# A nanobody against an Enterococcus cystatin domain protein

The starting design is a 115-residue nanobody modelled against the strands and C-terminal tail of a cystatin domain-containing protein from Enterococcus. Every structure and binding outcome here is computed, not measured.

Target sequence: MTEIDGGITIPESPTITDEHKKLVEEARKTLDDSSEAIPFALLGTQVVAGTNYWILCKVNMFGPTQSEKLVTYKINKNLQDEVTLLEATTFEF

Starting nanobody: QLQLVESGGGLVQAGGSMRLSCAASRNENMILWGWHRQAPGKQRELVAKILLVFHFYADSVKGRFTISRDNTKNTVYLQMNSLKVEDTAVYYCAAKDFTDSGPYWGQGTQVTVSS

The two are predicted to dock like this:
Amino acid sequence: MTEIDGGITIPESPTITDEHKKLVEEARKTLDDSSEAIPFALLGTQVVAGTNYWILCKVNMFGPTQSEKLVTYKINKNLQDEVTLLEATTFEF
Amino acid sequence: QLQLVESGGGLVQAGGSMRLSCAASRNENMILWGWHRQAPGKQRELVAKILLVFHFYADSVKGRFTISRDNTKNTVYLQMNSLKVEDTAVYYCAAKDFTDSGPYWGQGTQVTVSS
Repeated sequence: MTEIDGGITIPESPTITDEHKKLVEEARKTLDDSSEAIPFALLGTQVVAGTNYWILCKVNMFGPTQSEKLVTYKINKNLQDEVTLLEATTFEF
Repeated sequence: QLQLVESGGGLVQAGGSMRLSCAASRNENMILWGWHRQAPGKQRELVAKILLVFHFYADSVKGRFTISRDNTKNTVYLQMNSLKVEDTAVYYCAAKDFTDSGPYWGQGTQVTVSS
């Protein structure tokens, strides 16, 4: 276990659990796009009033121009188990 | 603030080899590392990148260049073999952690391949 600035924990294994899959599914409900997200790596967690998660996903866009992107979702699950998508960041230079 | 420092550039004859290094100024877990290059009069182009354990290469360097990472030193390397005159460029290191929206770039190191 490794901690970085802001009290963020880097897991020893990036393994995705069923809980992480549910977090991504729930967080993505507010997105209004034609896409599918396949989570494959847990990048970090942060204890707040609840927990923040950074989950790396392969996102397939099924619109007029099909594309694949690597996206990190920053997701909060609060103490009432409510899930909010805080940020989506595409991993490209 | 993260700083990236490239080293290892210089002059090399065609057919030769060279190894570039890129070190982060602090012990921080980066998940995306990249090498880009820019030849005079051309746009900067991706050469190679590491995302977690996945390695990606531009078609023009596949089989000749190898990107690698020393997980204990926050250092990334680019091993360049069978160098060609067209590999002449300024090579830039880039990195991105998962908590930051912007990439960090080094100042660049010149690689010159002479015939």

Numbering is sequential along each chain, without an antibody scheme. In CDR3, Phe98 lies in a hydrophobic patch around target Leu43 and Trp54. CDR2 faces target Phe40, Leu56 and Leu70, while binder Leu32, His36, Ala94, Pro103 and Trp105 surround the target's last residue, Phe93. Each mutant carries swaps in the template, meaning the best nanobody so far.

## The hydrophobic face and the target's tail

The first mutant pairs L51Y with K96E. Binder Leu51 rests on target Leu56 and Leu70, while Lys96 touches target Phe91 and hydrogen-bonds to the Thr90 backbone. After these swaps, predicted affinity is lower. No reliable pose emerges, though glutamate could not donate lysine's hydrogen bond.

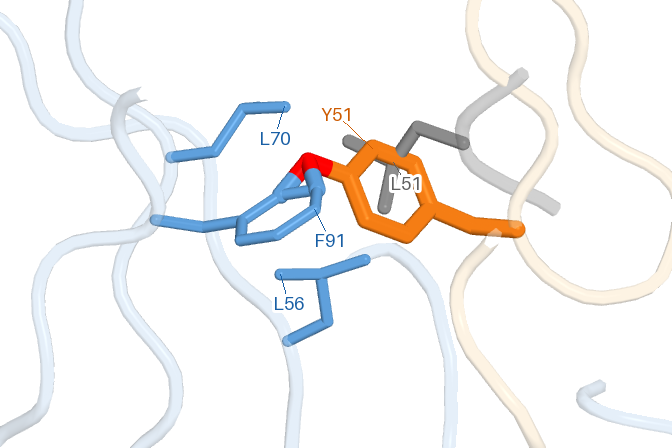
L51Y, with the old side chain gray, the new one orange, and target Leu56, Leu70 and Phe91 blue. These views use one predicted model apiece and draw its polar contacts as dashes; the discussion ignores those that don't recur across predictions.

G34A and F98S alter a glycine that grazes target Phe93 and the ring that contacts target Ile8, Ile10, Leu43, Gly44 and Trp54. Versus the template, this mutant is predicted to bind worse. Its placement is uncertain, but a small polar serine probably covers that greasy patch poorly.

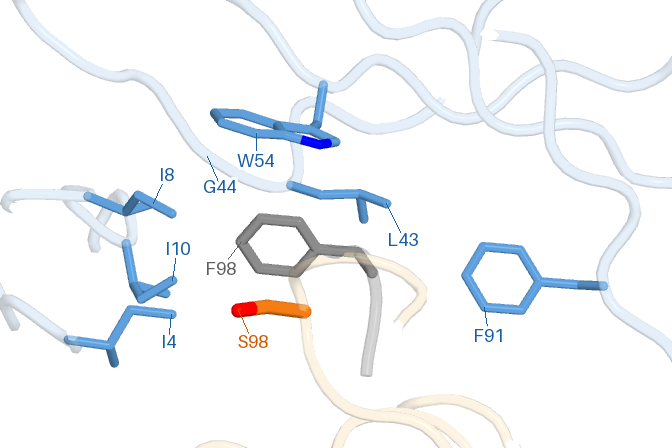
F98S, laid onto the template's pose, near target Ile8, Ile10, Leu43 and Trp54.

F98Y adds a hydroxyl to the same ring, and T99V removes one from a residue touching target Trp54. Set against the template, computed affinity comes out behind. Burying the tyrosine hydroxyl may be costly, but there is no dependable pose to check.

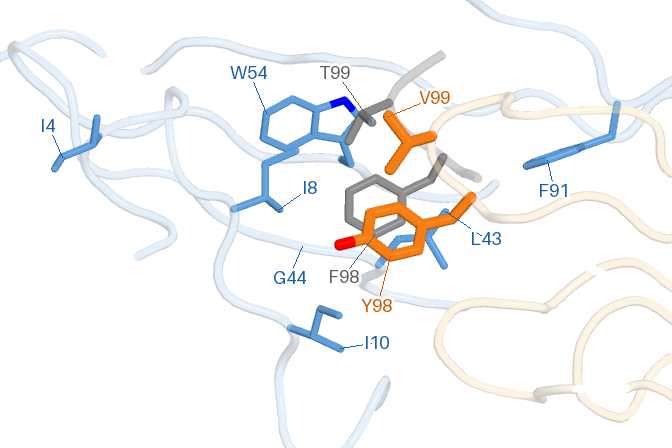
F98Y and T99V beside target Ile8, Leu43 and Trp54.

N29Y and G34T enlarge binder Asn29, which brushes target Thr2 and Ile10, and Gly34, close to target Phe93. The modelled binding outlook is likely negative. The complex is too poorly defined for contacts to explain why.

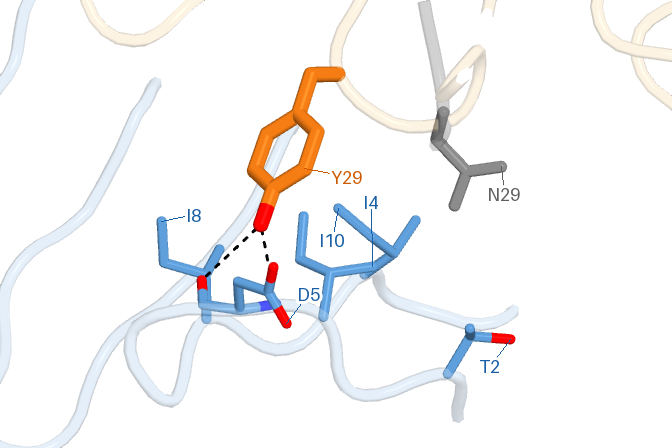
N29Y near target Thr2, Ile4 and Ile10.

L32K replaces a leucine lying against target Phe91 and Phe93, and A94M lengthens an alanine touching the latter ring. My guess from the prediction is that the pair weakens binding. Without a trustworthy pose, I can only suspect a buried charge or crowding around the tail.

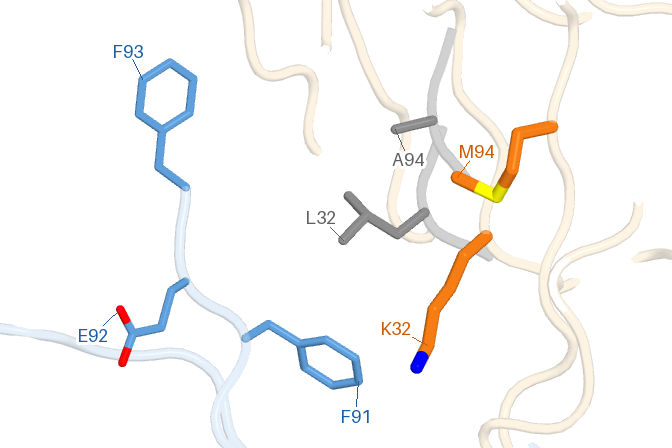
L32K and A94M at target Phe91, Glu92 and Phe93.

L32F puts a ring against those same target phenylalanines, while R26Q changes a residue with no lasting contact. For this pair, predicted binding holds, and the template stays. Binder Phe32 touches both rings, and target Phe91 gains binder Lys49 but loses Ile31 and Lys96. The larger hydrophobe seems to redistribute packing without improving it.

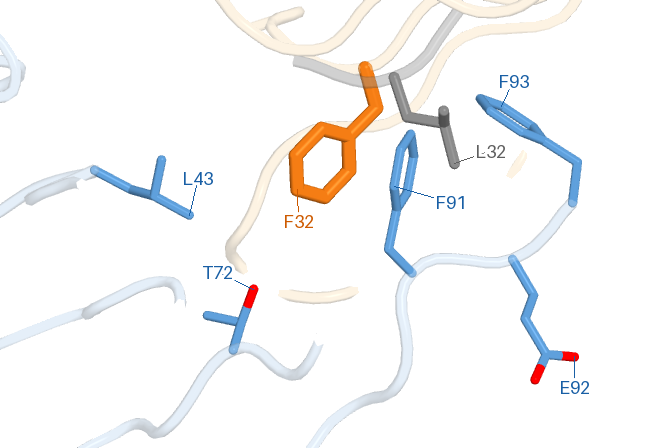
L32F with target Leu43, Phe91 and Phe93.

F98L and T99L replace the ring in the hydrophobic patch and the threonine on target Trp54. After these swaps, computed affinity is about the same, so neither is kept. Binder Leu98 retains only target Leu43 and Trp54, while Leu99 reaches target Asp5 and Ile8. One leucine may make up for what the other gives away.

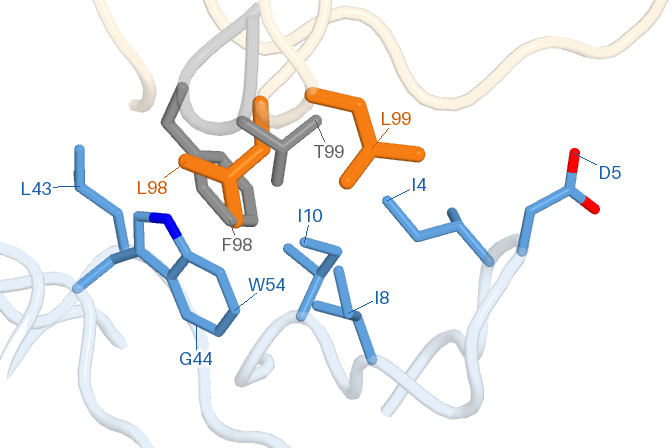
F98L and T99L among target Asp5, Ile8, Leu43 and Trp54.

## CDR2 and the charged contacts

L51A shortens the leucine on target Leu56 and Leu70, and F54Y adds a hydroxyl to the ring on target Phe40. Versus the template, this mutant is predicted to bind far better, and it becomes the new template. Binder Ala51 and Val53 touch target Phe40. The new Tyr54 lies against target Phe40, Lys58, Glu68 and Leu70, hydrogen-bonding to the glutamate. Target Glu92 now forms a salt bridge with binder Lys49 and touches Leu32, although binder Leu52, Thr99 and Trp105 lose contacts. The smaller residue may let CDR2 settle where tyrosine can use both ring and hydroxyl, but the credit belongs to the pair.

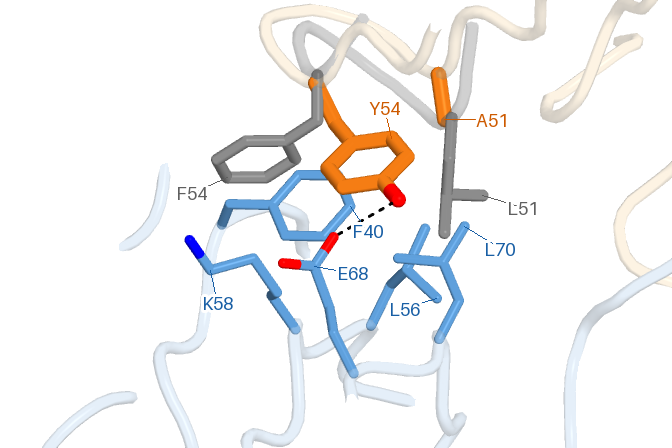
L51A and F54Y, with the old binder laid onto the new pose, near target Phe40, Lys58, Glu68 and Leu70.

K49R and K96M change both lysines engaging target Glu92. Binder Lys49 makes the salt bridge, while Lys96 now hydrogen-bonds to that residue's backbone and leans on target Phe91. Predicted affinity comes out far behind the template. Binder Arg49 bonds to the target Phe93 backbone instead, and Met96 only packs, against target Phe91 and Phe93. Losing both polar links to target Glu92 is a plausible cause.

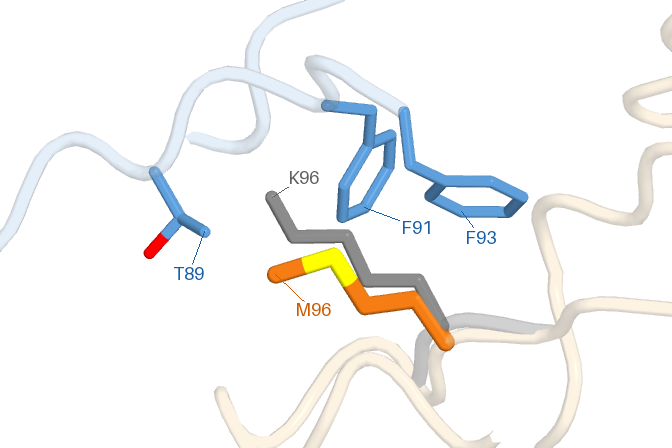
K96M, with the old binder laid onto the new pose, near target Thr89, Phe91 and Phe93.

N29L changes the asparagine skimming target Ile10, and K96I replaces the lysine on target Phe91 and Glu92. The computed binding outlook is strongly negative. Binder Leu29 meets target Ile10 and Ile96 meets both tail rings, but the backbone hydrogen bond and binder Lys49's salt bridge disappear. Extra nonpolar contact apparently fails to repay those losses.

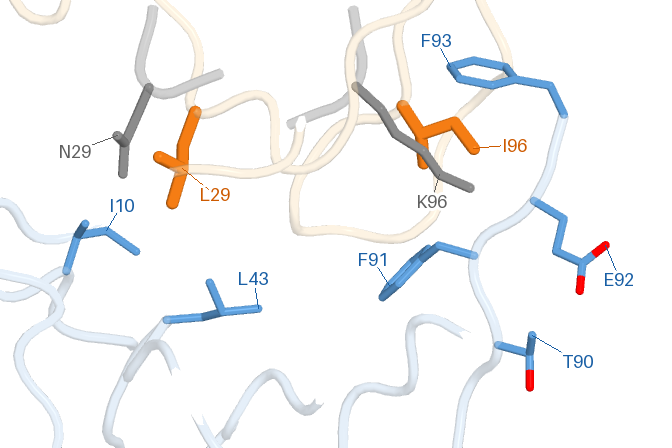
N29L and K96I with target Ile10, Phe91, Glu92 and Phe93.

G34Y and A51K put long side chains in place of the glycine near target Phe93 and the alanine on target Phe40. Going by the model, I expect the pair to weaken binding greatly. No convincing pose is found, and either site may lack room.

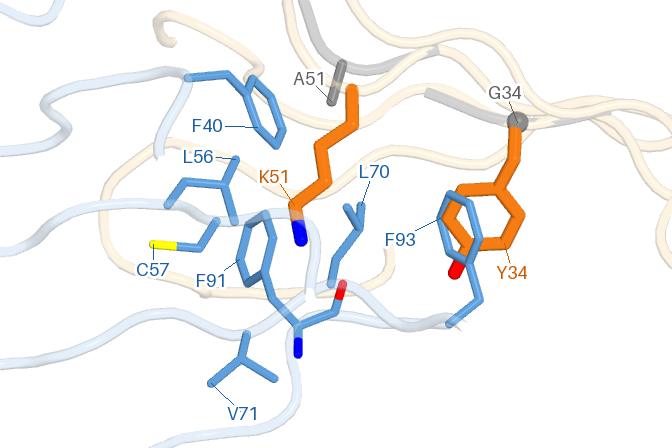
G34Y and A51K, laid onto the template's pose, near target Phe40, Leu56, Leu70 and Phe93.

Y54E replaces the tyrosine bonded to target Glu68, and A94V enlarges the alanine on target Phe93. Here predicted binding worsens. Binder Glu54 keeps target Phe40 and forms a salt bridge with target Lys58, but leaves Glu68 and Leu70. Binder Val94 still touches the tail. An exposed ion pair may be worth less than tyrosine's packing and hydrogen bond, though valine's bulk could contribute.

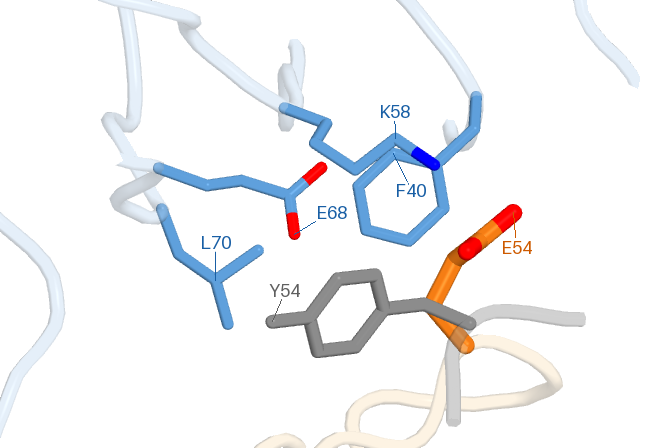
Y54E among target Phe40, Lys58, Glu68 and Leu70.

## CDR3 between the strands and the tail

K96I removes the lysine on target Phe91 and Glu92, and F98L removes the ring now spanning target Ile4, Ile8, Ile10, Leu43 and Trp54. After both swaps, modelled affinity is about the same, and the template stays. The pose shifts: binder Ile96 meets target Thr89 and Phe93, and Leu98 meets target Trp54, Thr72 and Thr89. Binder Met30 moves onto target Ile8, Leu43 and Trp54, perhaps compensating for the missing ring.

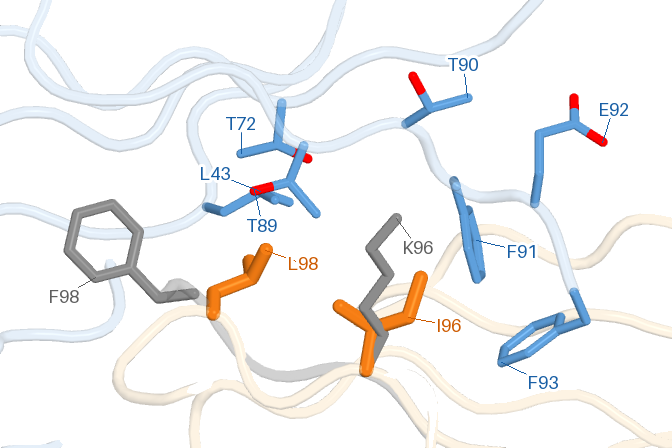
K96I and F98L, with the old binder laid onto the new pose, near target Leu43, Thr72, Thr89 and Phe93.

M30L changes a methionine with no stable contact in the template, and T99L a threonine that just reaches target Ile4. Versus the template, this mutant is predicted to bind better, and both swaps carry forward. Binder Leu99 rests on target Ile8, while Leu30 stays unengaged. Wider hydrophobic coverage is the likely reason, although an indirect effect of M30L remains possible.

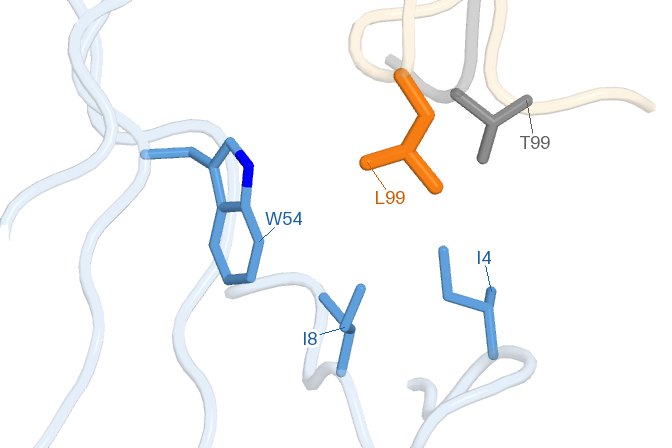
T99L beside target Ile4, Ile8 and Trp54.

F98L and S101K come next. In this template, binder Phe98 covers target Ile4, Ile10, Leu43 and Trp54, and Ser101 has no regular partner. The mutant's computed affinity comes out behind. Binder Leu98 loses both isoleucines, although Leu99 picks up target Ile4, and Lys101 finds nothing to hold. Leucine seems too small to span the patch in this pose.

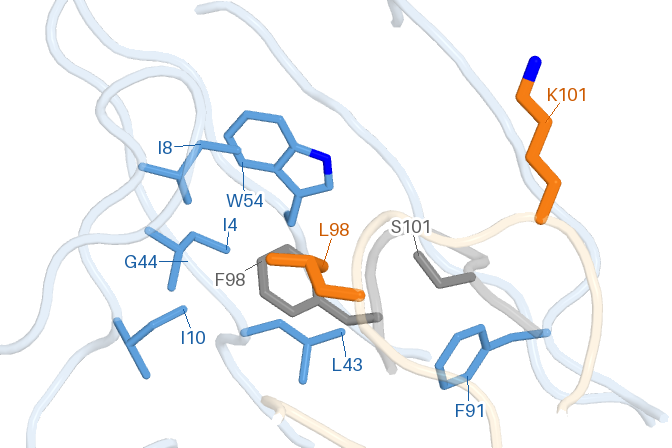
F98L and S101K with target Ile4, Ile10, Leu43 and Trp54.

K96I with S101K replaces the lysine on target Phe91 and Glu92 along with that free serine. The predicted binding outlook is strongly negative. Binder Ile96 lies along the tail, and Lys101 gains target Thr89 and a salt bridge to target Glu87. However, target Glu92 again loses its backbone hydrogen bond and its bridge to binder Lys49, which appear to matter more.

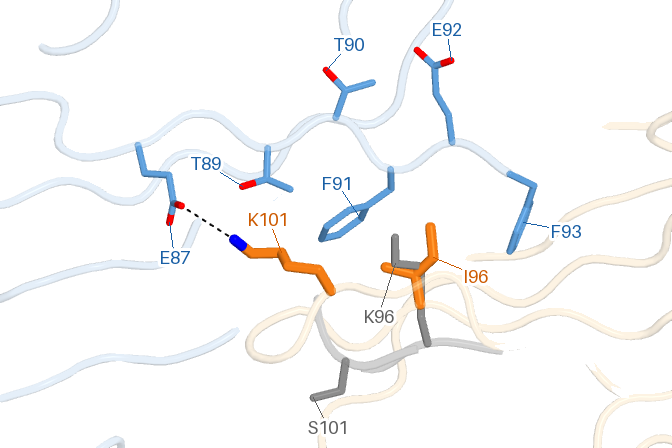
K96I and S101K near target Glu87, Thr89, Phe91 and Glu92.

F98L with G102K changes the ring in the hydrophobic patch and a glycine with no persistent contact. My guess from the calculation is that they weaken binding. Binder Lys102 gains no partner, and Leu98 keeps only target Leu43 and Trp54. Binder Leu99 again reaches target Ile4, apparently without making up the loss.

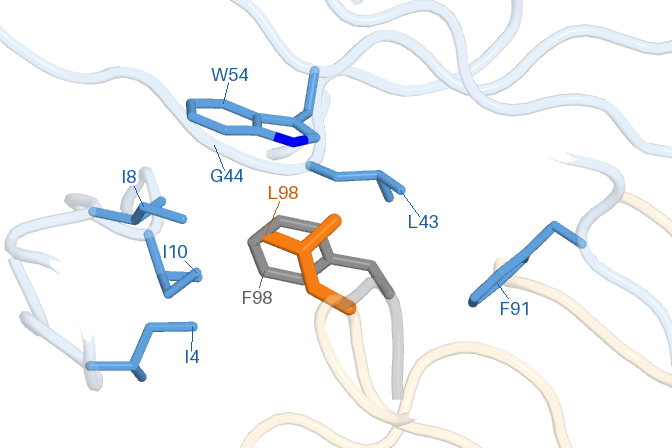
F98L among target Ile4, Ile10, Leu43 and Trp54.

D97E lengthens an aspartate that grazes target Phe91, and F98L replaces the same ring. For this pair, modelled binding worsens. Binder Glu97 remains marginal, and Leu98 loses target Ile4 and Ile10. The same decline with different partner swaps points to F98L as the probable cause on this template.

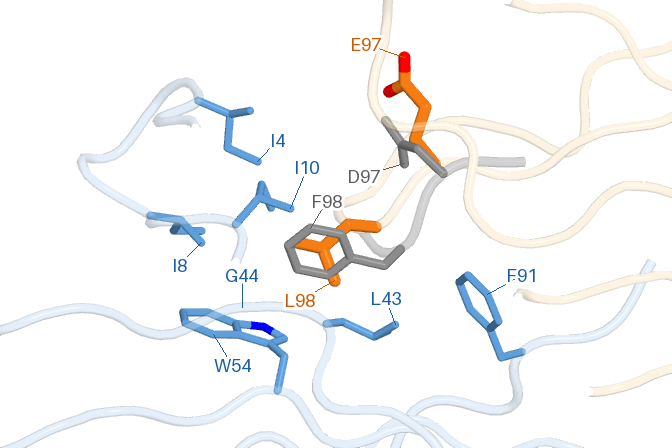
D97E and F98L with target Ile10, Leu43, Trp54 and Phe91.

## The whole interface

The best design carries M30L, L51A, F54Y and T99L. It is predicted to bind far better than the start, with moderate confidence in the modelled interface.

Final nanobody: QLQLVESGGGLVQAGGSMRLSCAASRNENLILWGWHRQAPGKQRELVAKIALVYHFYADSVKGRFTISRDNTKNTVYLQMNSLKVEDTAVYYCAAKDFLDSGPYWGQGTQVTVSS

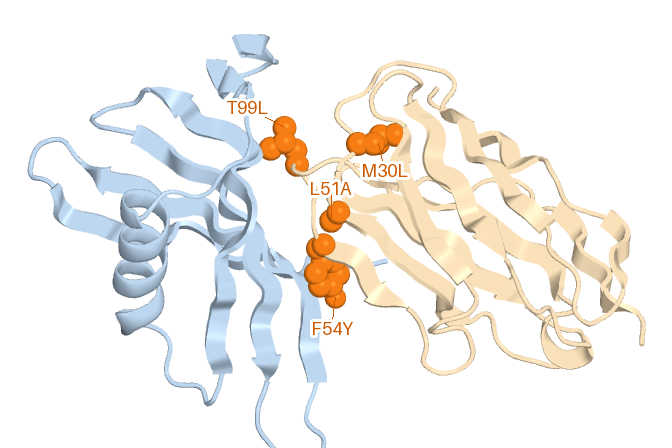
The final complex, with the target pale blue, the binder pale orange, and the M30L, L51A, F54Y and T99L side chains as orange spheres.

The predictions favor broad hydrophobic coverage of the target's strands, with binder Phe98 across target Ile4, Ile10, Leu43 and Trp54, and Leu99 on target Ile8. In CDR2 they favor a small residue at 51 together with Tyr54, whose ring meets target Phe40, Lys58 and Leu70 and whose hydroxyl can bond to target Glu68.

The target's tail appears to want both packing and polar anchors. Binder Ile31, Leu32, His36, Ala94 and Pro103 enclose its phenylalanines, with a ring also tolerated at 32, while Lys49 and Lys96 hold the side chain and backbone of target Glu92.

The predictions discourage trading those lysines for more packing or shrinking binder Phe98, since such swaps at best break even, and only alongside new contacts elsewhere. With the caution that all swaps come in pairs, they also disfavor hydroxyl-bearing residues at binder position 98, added bulk at 29, 34 or 94, lysine at 32 or 51, and glutamate at 54.